# Nanobody substitutions against a DUF4440 protein

The binder covers a surface made of a short, acidic helix, neighbouring strands rich in nonpolar side chains, and loops that expose aspartates. The target is a DUF4440 domain-containing protein from Actinomycetes, and the binder is a nanobody.

Target sequence: MTGKDAMDLVDAERHLHAAQRCGDLDALDALLHPRVVGAGPDGALFTKADDLDTYRSGSLRILRLEEEAVTVRDEGKTGVTDLIATVEAIHDGTETVARLRYTRLWVHQDSRWRVIAATYAPR

Starting nanobody: EVQLVESGGGLVQAGESLRLSCAASGSISNANSVGWYRQPPGKQREGVAAITRYFGPIYAESVKGRFAISKANAKNTVYLQMNSLRPEDTAVYYCKVRLRGQDYWGQGTQVTVSS

Structure prediction before any mutation:
């Protein structure tokens, strides 16, 4: 097995979703750039530490995450994923279903993809 | 440390509306979540509505379509618009903010809905 592209961007997106579903902090830490910036539904910015704390605290448990539309643009050293997903989750004991649009900017470093920017919006 | 102060509670008749406000002493723009909880007489505290970092507003089934939560980051304030109130909505309403992994709660404001 040779070459440096062992995982393409589609697989990175799927791995991220699996890590989010399982609350896998080690996987999330590996998939998020140290300086990642996220913007939530109200436009407020959050950091990697903010994102990891949501899963570490157990306040958010994702029960199901289903992708509906996925657009991937792989530019080699950078990439964009844009998707619509339905998320079933428990937040502080309350079950909810949300339909969200995710747009992520990825960078390819050290033979792996990491998210460097992300937005989340309701649909 | 963040202090939260609720206001806007009171006595209203069924079918009327109230708007609750929760003023925070500091920035809530980076909050993991903001939300409203309520404790009906003789019952445990239950979630009413929340905005999390990833999701837009989420609601308990009993209030969907009647209540609307919003967050004004510039004012460090969370709102709950409560329309078509029912006697079953009678409760002490609490604002909650989770920020940097810690929960902050307000003291609560009483909402009483008479028939």
């Amino acid at each position: 097995m040779t070459g440096k592209d062992a995982m393409d961007l589609v697989d990175a997106e799927r791995h991220l979703h699996a890590a989010q579903r399982c609350g896998d902090l080690d996987a999330l830490d590996a998939l998020l750039h140290p300086r990642v910036v996220g913007a939530g539904p109200d436009g407020a910015l959050f950091t990697k530490a903010d994102d990891l704390d949501t899963y570490r605290s157990g306040s958010l448990r994702i029960l199901r995450l289903e992708e509906e539309a996925v657009t991937v643009r792989d530019e080699g050293k950078t990439g964009v994923t844009d998707l619509i997903a339905t998320v079933e989750a428990i937040h502080d004991g309350t079950e909810t279903v949300a339909r969200l649009r995710y747009t992520r900017l990825w960078v390819h470093q050290d033979s792996r993809w990491r998210v460097i920017a992300a937005t989340y919006a309701p649909r | 440390e963040v202090q939260l102060v609720e206001s806007g509670g009171g006595l209203v008749q069924a079918g009327e509306s109230l708007r609750l406000s929760c003023a925070a002493s500091g920035s809530i723009s980076n909050a993991n979540s903001v939300g409203w909880y309520r404790q009906p007489p003789g019952k445990q505290r239950e979630g009413v509505a929340a905005i999390t970092r990833y999701f837009g507003p989420i609601y308990a089934e009993s209030v969907k379509g009647r209540f609307a939560i919003s967050k004004a980051n510039a004012k460090n304030t969370v709102y709950l618009q409560m329309n078509s109130l029912r006697p079953e909505d009678t409760a002490v309403y609490y604002c909650k903010v989770r920020l940097r992994g810690q929960d902050y709660w307000g003291q609560g404001t009483q909402v009483t809905v008479s028939s």

Residues are numbered sequentially along each chain, without an antibody numbering scheme. Every structure and binding outcome here is a computer prediction, not a measurement. Each mutant is built from and compared with the template, meaning the best design so far.

## CDR2 and its flanking loops

Problem: What do Ser29Ala in CDR1 and Arg53Lys in CDR2 do to the starting design?

Solution: The mutant ranks worse and cannot be placed reliably. Ser29 only grazes target Ala44, whereas Arg53 lies against target Phe46 and Asp50 and hydrogen-bonds to Thr54 and the Asp50 backbone. Lysine keeps the charge but may not reproduce those bonds.

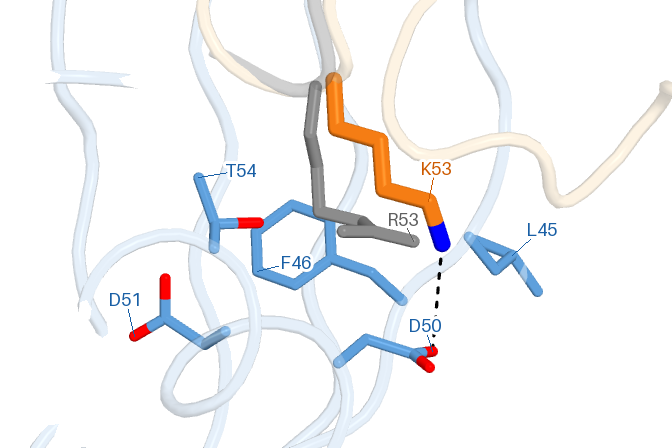
Arg53Lys is shown near target Phe46, Asp50 and Thr54, with the old side chain gray, the new one orange and target residues blue. Dashes in these pictures mark polar contacts in a single prediction; some don't hold up in repeat predictions, and the text doesn't count them.

Problem: How does Arg98Tyr in CDR3 fare?

Solution: It comes out behind in the prediction. Arg98 merely brushes target Ser57 and Ser59, and the mutant's position is uncertain, so the contacts do not explain the loss.

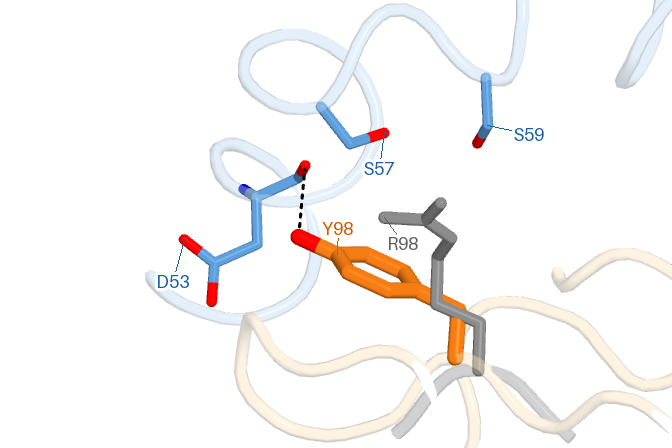
Arg98Tyr is shown with target Asp53, Ser57 and Ser59.

Problem: What follows from pairing Phe55Val and Ile58Tyr in CDR2?

Solution: The pair is predicted to weaken binding greatly, and no dependable complex emerges. Phe55 covers a nonpolar patch of target Leu60, Val87, Ala89, Ala98 and Leu100, while Ile58 rests on target Thr96. Valine may be too small, or tyrosine too bulky.

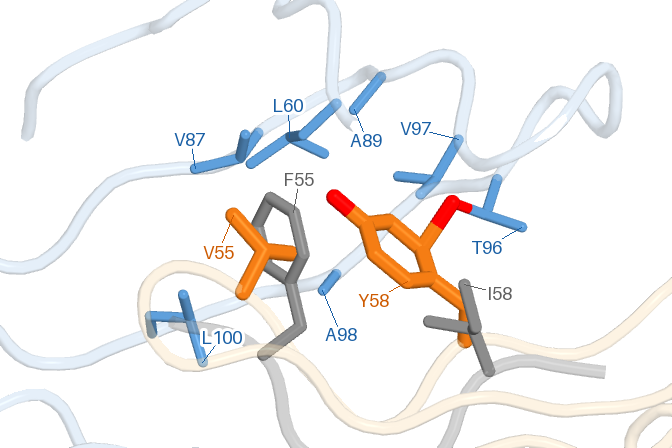
Phe55Val and Ile58Tyr appear with target Leu60, Val87, Thr96 and Leu100.

Problem: Where do Asn32Ile in CDR1 and Tyr54Phe in CDR2 leave the design?

Solution: It ranks worse, with no settled placement. Asn32 skims the target helix. Tyr54 sits among target Phe46, Tyr55, Leu60 and Tyr120 and hydrogen-bonds to Asp51, a bond that phenylalanine's ring cannot make. Either substitution could be responsible.

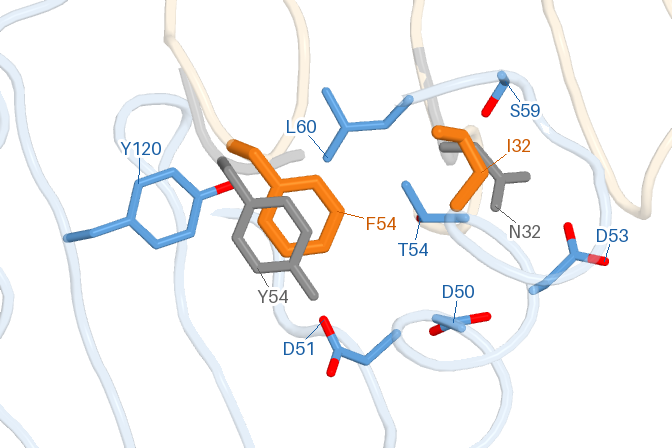
Tyr54Phe and Asn32Ile are drawn with target Asp50, Asp51, Thr54 and Tyr120.

Problem: What does Phe55Ile do by itself?

Solution: Binding is predicted to weaken, and the model finds no clear orientation. Isoleucine remains hydrophobic, but this template may depend on the ring's broad contact with the target's nonpolar patch.

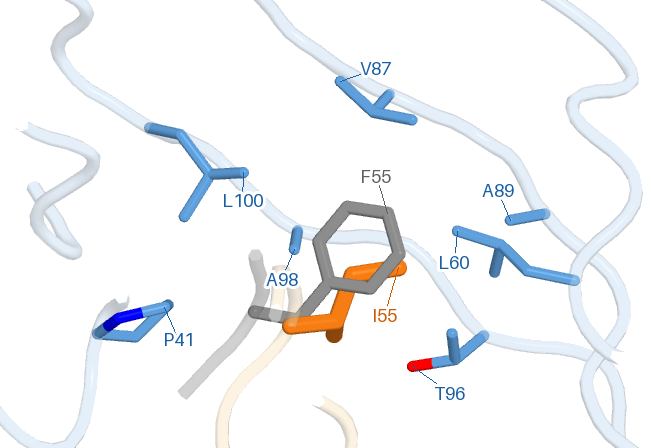
Phe55Ile is shown beside target Leu60, Val87, Ala89 and Leu100.

Problem: How do Ser29Phe in CDR1 and Arg100Asn in CDR3 compare with the template?

Solution: They come out behind in the prediction, without a trustworthy placement. Ser29 and Arg100 make only glancing contact with target Ala44 and Asp53, respectively. Losing positive charge near the acidic helix might matter, but the contacts give little explanation.

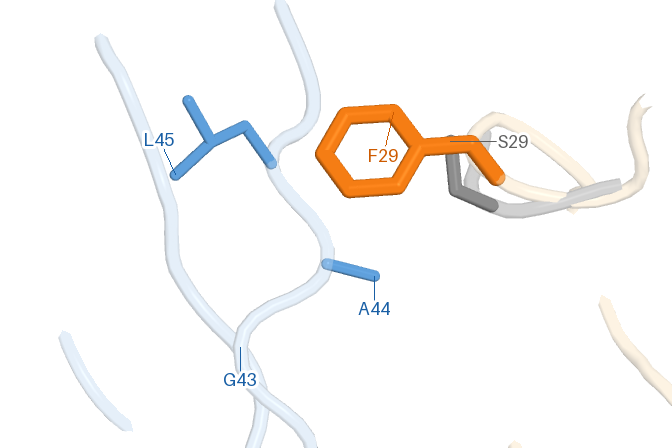
Ser29Phe is drawn near target Gly43, Ala44 and Leu45.

Problem: What happens when Tyr54Phe accompanies Val34Leu in CDR1?

Solution: The mutant ranks worse, and its orientation is unresolved. Val34 has no lasting contact with the target, so leucine would probably act indirectly. Removing the hydroxyl that bonds to target Asp51 is again a possible cause.

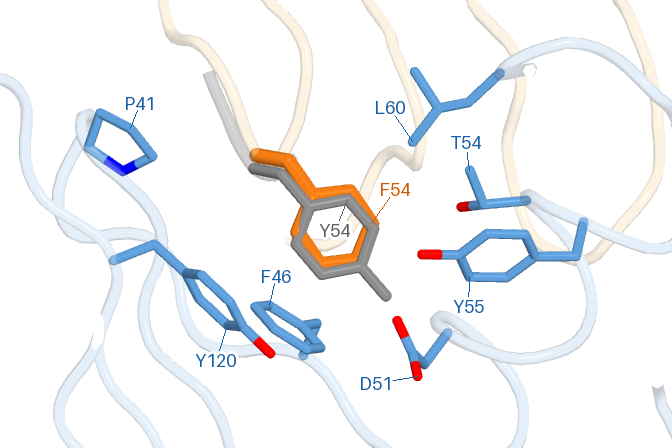
Tyr54Phe appears with target Phe46, Asp51, Tyr55 and Tyr120.

## CDR2 and the CDR3 edge

Problem: What is the effect of Thr52Val in CDR2?

Solution: It ranks better, and Val52 joins the template. Both residues lie against target His91, but valine has a methyl in place of the hydroxyl, which may suit a contact made by packing. Binder Tyr54 also gains a backbone hydrogen bond to target Tyr120 and leaves Leu60.

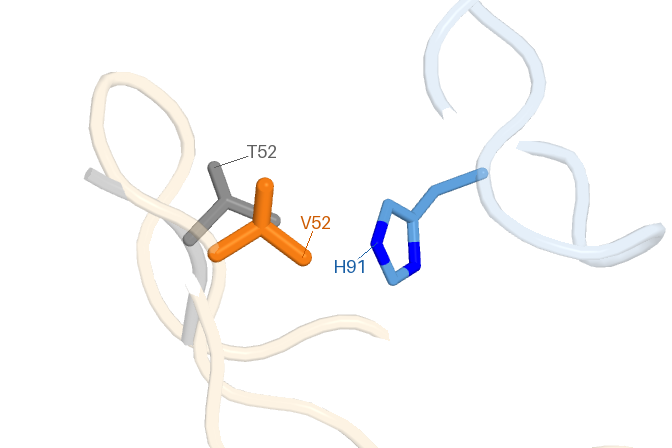
Thr52Val is shown next to target His91.

Problem: How does the design respond to Tyr54Asn with Phe55Asp?

Solution: It falls far behind in the prediction and loses any reliable placement. The substitutions remove the rings that meet target Phe46 and Tyr120 and cover the nonpolar patch. Burying a charged aspartate against that patch is probably costly.

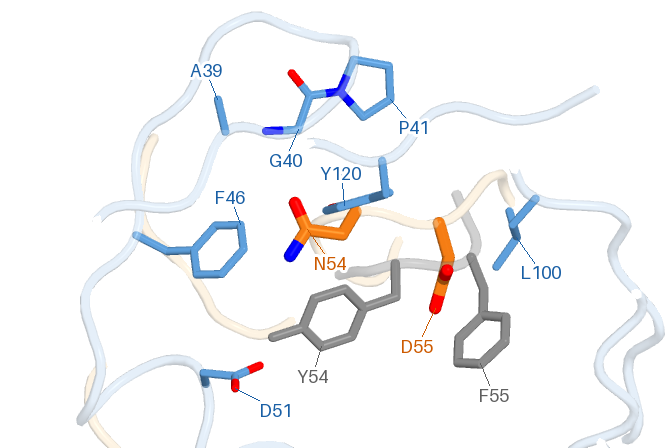
Phe55Asp and Tyr54Asn are laid onto the earlier design's pose, near target Phe46, Asp51, Leu100 and Tyr120.

Problem: What does Arg98Tyr do alongside Pro57Thr in CDR2?

Solution: The pair is predicted to strengthen binding, and both are carried forward. Tyr98 settles against target Ser57, which arginine only brushed, while binder position 57 still makes no persistent contact. Binder Asn32 gains a hydrogen bond to the target Asp50 backbone, and Phe55 leaves Leu60. Since Arg98Tyr alone ranked worse earlier, its effect may depend on Val52 or Thr57.

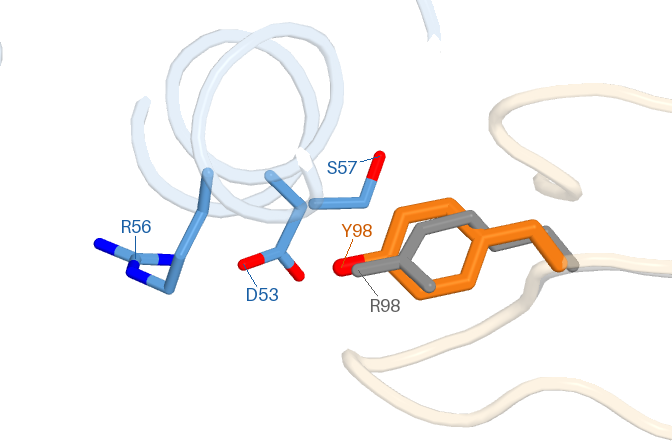
Arg98Tyr is drawn with target Asp53, Arg56 and Ser57.

Problem: What if Val52Thr and Tyr98Arg restore the original residues at these positions?

Solution: The mutant ranks far worse. The binder shifts, and Thr52 keeps target His91 but loses the Leu60 contact that valine makes in this template. Arg98 hydrogen-bonds to target Ser57 and Ser59, while binder Asn32 loses its bond to Asp50 and framework Tyr37 trades its Asp92 contacts for a bond to that residue's backbone. The new hydrogen bonds apparently fail to compensate, and Thr57 alone does not preserve the gains.

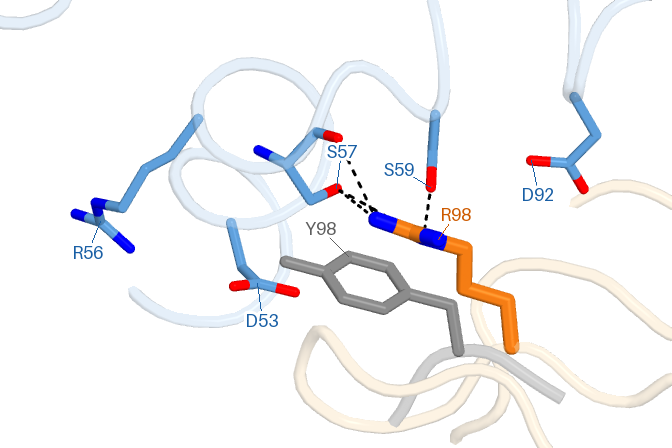
Tyr98Arg appears beside target Ser57, Ser59 and Asp92.

Problem: How does Tyr54Phe fare with Gly101Leu in CDR3?

Solution: Predicted binding weakens. Phe54 keeps its aromatic neighbours and backbone bonds to target Tyr102 and Tyr120, but loses the hydrogen bond that Tyr54 now makes to target Arg104. Leu101 leans against target Asp53 and Arg56, giving up glycine's backbone bond to Asp53. Either lost bond could contribute.

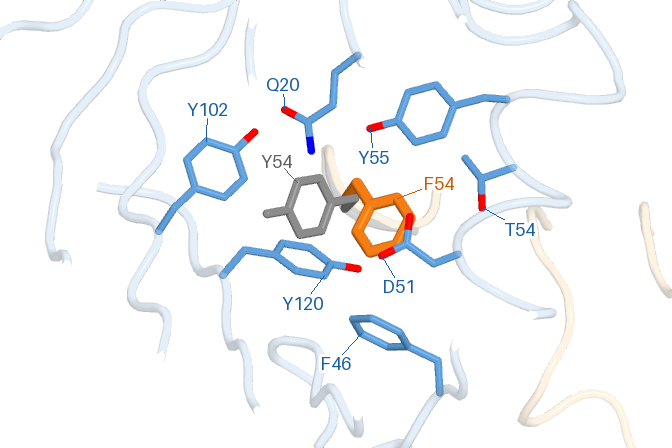
Tyr54Phe is shown among target Phe46, Asp51, Tyr102 and Tyr120.

## The tip of CDR2

Problem: What comes of Arg53Gly with Tyr54Thr?

Solution: The mutant ranks far worse, and its placement is unreliable. Arg53 meets target Phe46 and bonds to the Asp50 backbone, while Tyr54 nestles among Phe46, Tyr102 and Tyr120. Glycine and threonine probably leave much of that space empty.

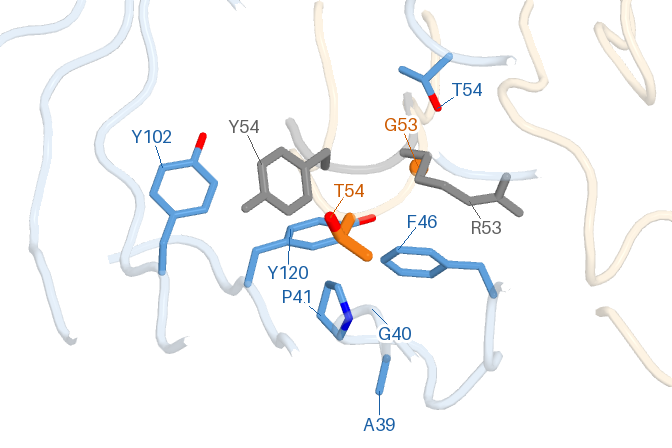
Tyr54Thr and Arg53Gly are laid onto the earlier design's pose, near target Phe46, Tyr102 and Tyr120.

Problem: What does Phe55Tyr change?

Solution: The rank stays about level, and the template keeps Phe55. Tyrosine covers the same nonpolar patch and adds hydrogen bonds to the backbone of target Val87, Thr96, Val97 and Ala98. These may only repay the cost of taking its hydroxyl out of water.

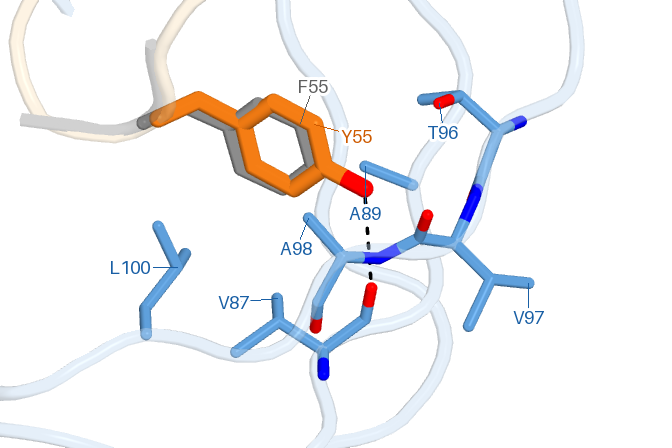
Phe55Tyr is drawn with target Val87, Thr96, Val97 and Ala98.

Problem: How do Phe55His and Ile58Ala perform together?

Solution: They come out far behind in the prediction. The more polar His55 leaves the patch around target Val87 and Leu100 for Leu60 and Ile62. Ala58 retains target Thr96 but loses isoleucine's reach to His91 and Thr94. Reduced nonpolar packing is a plausible cause.

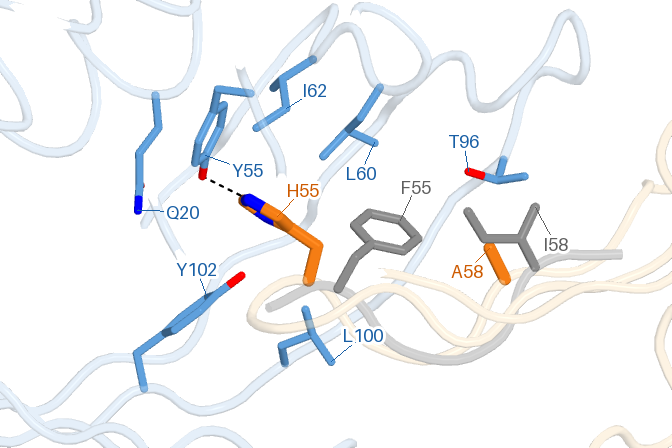
Phe55His and Ile58Ala appear with target Leu60, Ile62, Thr96 and Leu100.

Problem: What does Phe55Ile do in the current template?

Solution: It ranks better and is carried forward. Ile55 gives up the ring's broad patch for target Leu60, and binder Arg53 gains contact with target Tyr120. The smaller side chain may let the loop seat differently. This substitution ranked worse in the starting design, so its value depends on the intervening changes, some combination of Val52, Thr57 and Tyr98.

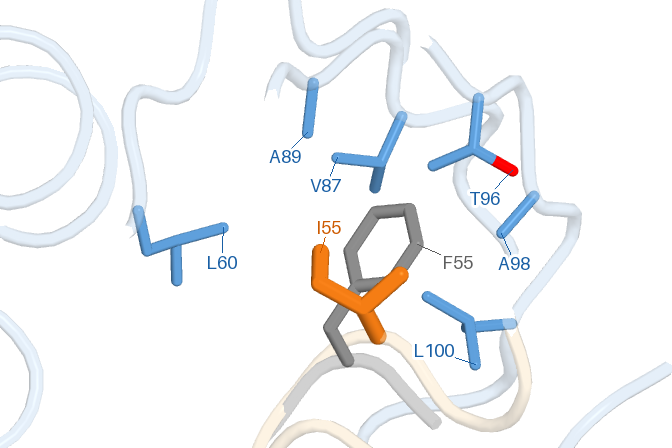
Phe55Ile is shown with target Leu60, Val87, Ala98 and Leu100.

Problem: What results from Asn30Lys in CDR1 with Ile55Ser?

Solution: Binding is predicted to weaken sharply, and the complex is poorly defined. Asn30 only grazes target Leu45 and Asp50, whereas Ile55 rests against Leu60. Small, polar serine likely replaces that contact poorly, though lysine may share the responsibility.

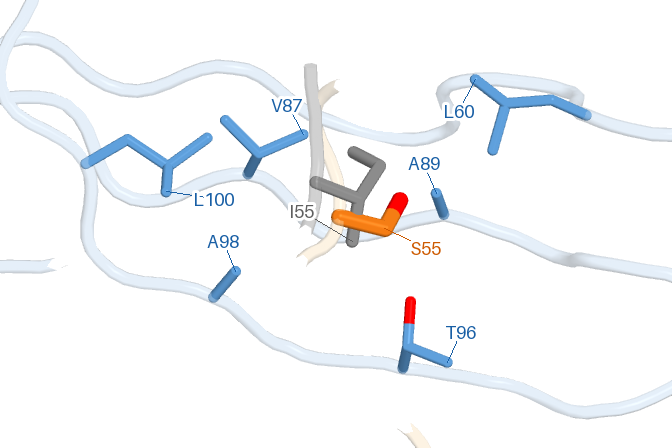
Ile55Ser is drawn near target Leu60, Val87 and Leu100.

## The Asp92 loop and the acidic helix

Problem: What is the effect of Lys96Ser in CDR3?

Solution: The mutant ranks far worse. Lys96 forms a salt bridge with target Asp92, while short, neutral serine holds no lasting contact. Binder Tyr98 also loses a bond to the target Asp53 backbone, and binder Asn32 and Arg53 gain contacts with target Thr54. As the only substitution, this is good evidence that the charge pair matters.

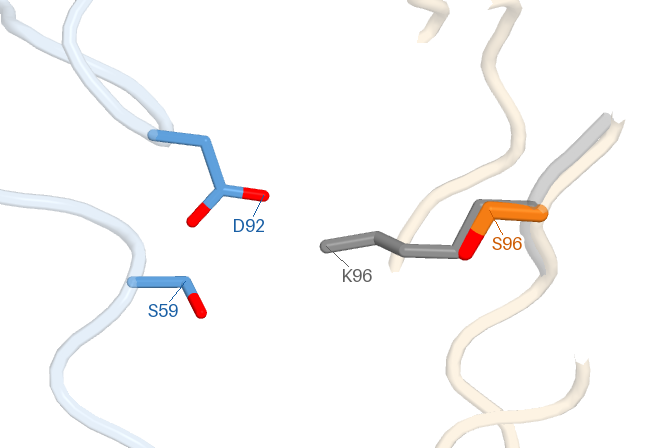
Lys96Ser is shown with target Ser59 and Asp92.

Problem: How do Asn32Ala in CDR1 and Leu99Ile in CDR3 compare with the template?

Solution: They come out far ahead in the prediction, and both are kept. Ala32 still meets target Asp53 but drops asparagine's hydrogen bonds to Thr54 and the Asp50 backbone. Binder Asn30 now bonds to Asp50 and binder Arg53 to Thr54, while Tyr54 and Tyr98 lose some helix contacts. Ile99 just brushes Asp53, where leucine had no steady partner. Alanine may make room for its neighbours, but neither substitution is tested alone.

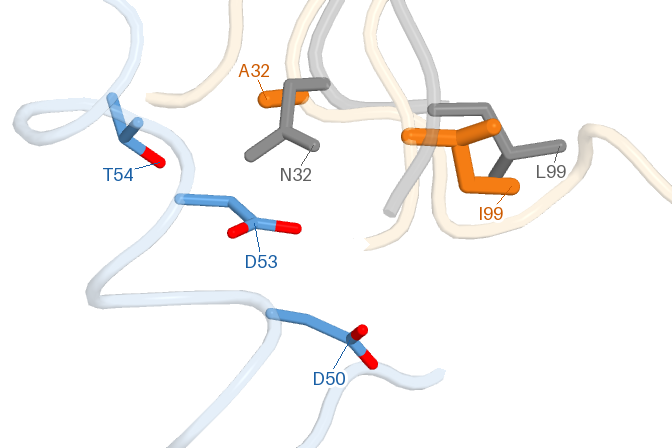
Asn32Ala and Leu99Ile appear beside target Asp50, Asp53 and Thr54.

## What this target wants from a binder

That mutant is the best design overall. It carries Asn32Ala, Thr52Val, Phe55Ile, Pro57Thr, Arg98Tyr and Leu99Ile, ranks far better than the start, and has a confidently predicted interface.

Final nanobody: EVQLVESGGGLVQAGESLRLSCAASGSISNAASVGWYRQPPGKQREGVAAIVRYIGTIYAESVKGRFAISKANAKNTVYLQMNSLRPEDTAVYYCKVYIRGQDYWGQGTQVTVSS

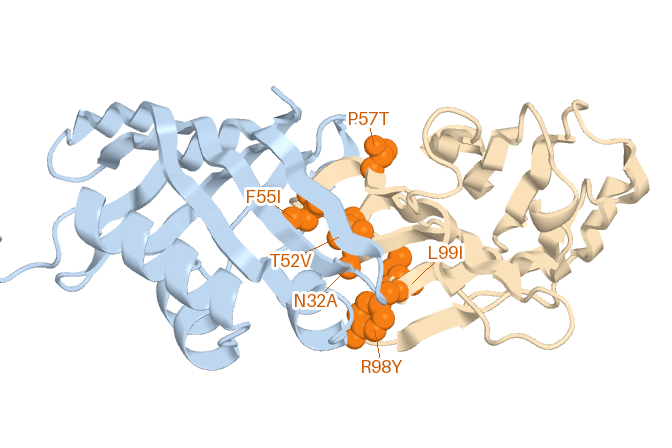
The whole final complex is shown with the target pale blue, the binder pale orange and side chains that differ from the start as orange spheres.

The predictions favor a CDR2 with nonpolar side chains flanking an arginine and a tyrosine. Val52 meets target Leu60 and His91, Ile55 meets Leu60, and Ile58 spans His91, Thr94 and Thr96. Arg53 bonds to the target helix, and Tyr54 fits among the target's aromatic rings while bonding to Asp51. Every mutant replacing Arg53 or Tyr54 ranks worse, although each carries a second substitution.

At the edges, the predictions favor partners for the target's aspartates. Lys96 pairs with Asp92, supported by Tyr37. Framework Lys71 and Asn73 engage Asp42, though neither is varied. Along the helix, the favored arrangement has Asn30 bonding to Asp50, a small Ala32 together with Ile99, Tyr98 against target Asp53 and Ser57, and the backbone of Arg100 and Gly101 bonding to Asp53.

The predictions argue against removing the charge at binder position 96, stripping the large side chains from 53 and 54, or placing small polar or charged residues at 55. Extra hydrogen bonds do not guarantee a better rank, and a substitution that loses in one template can win in another.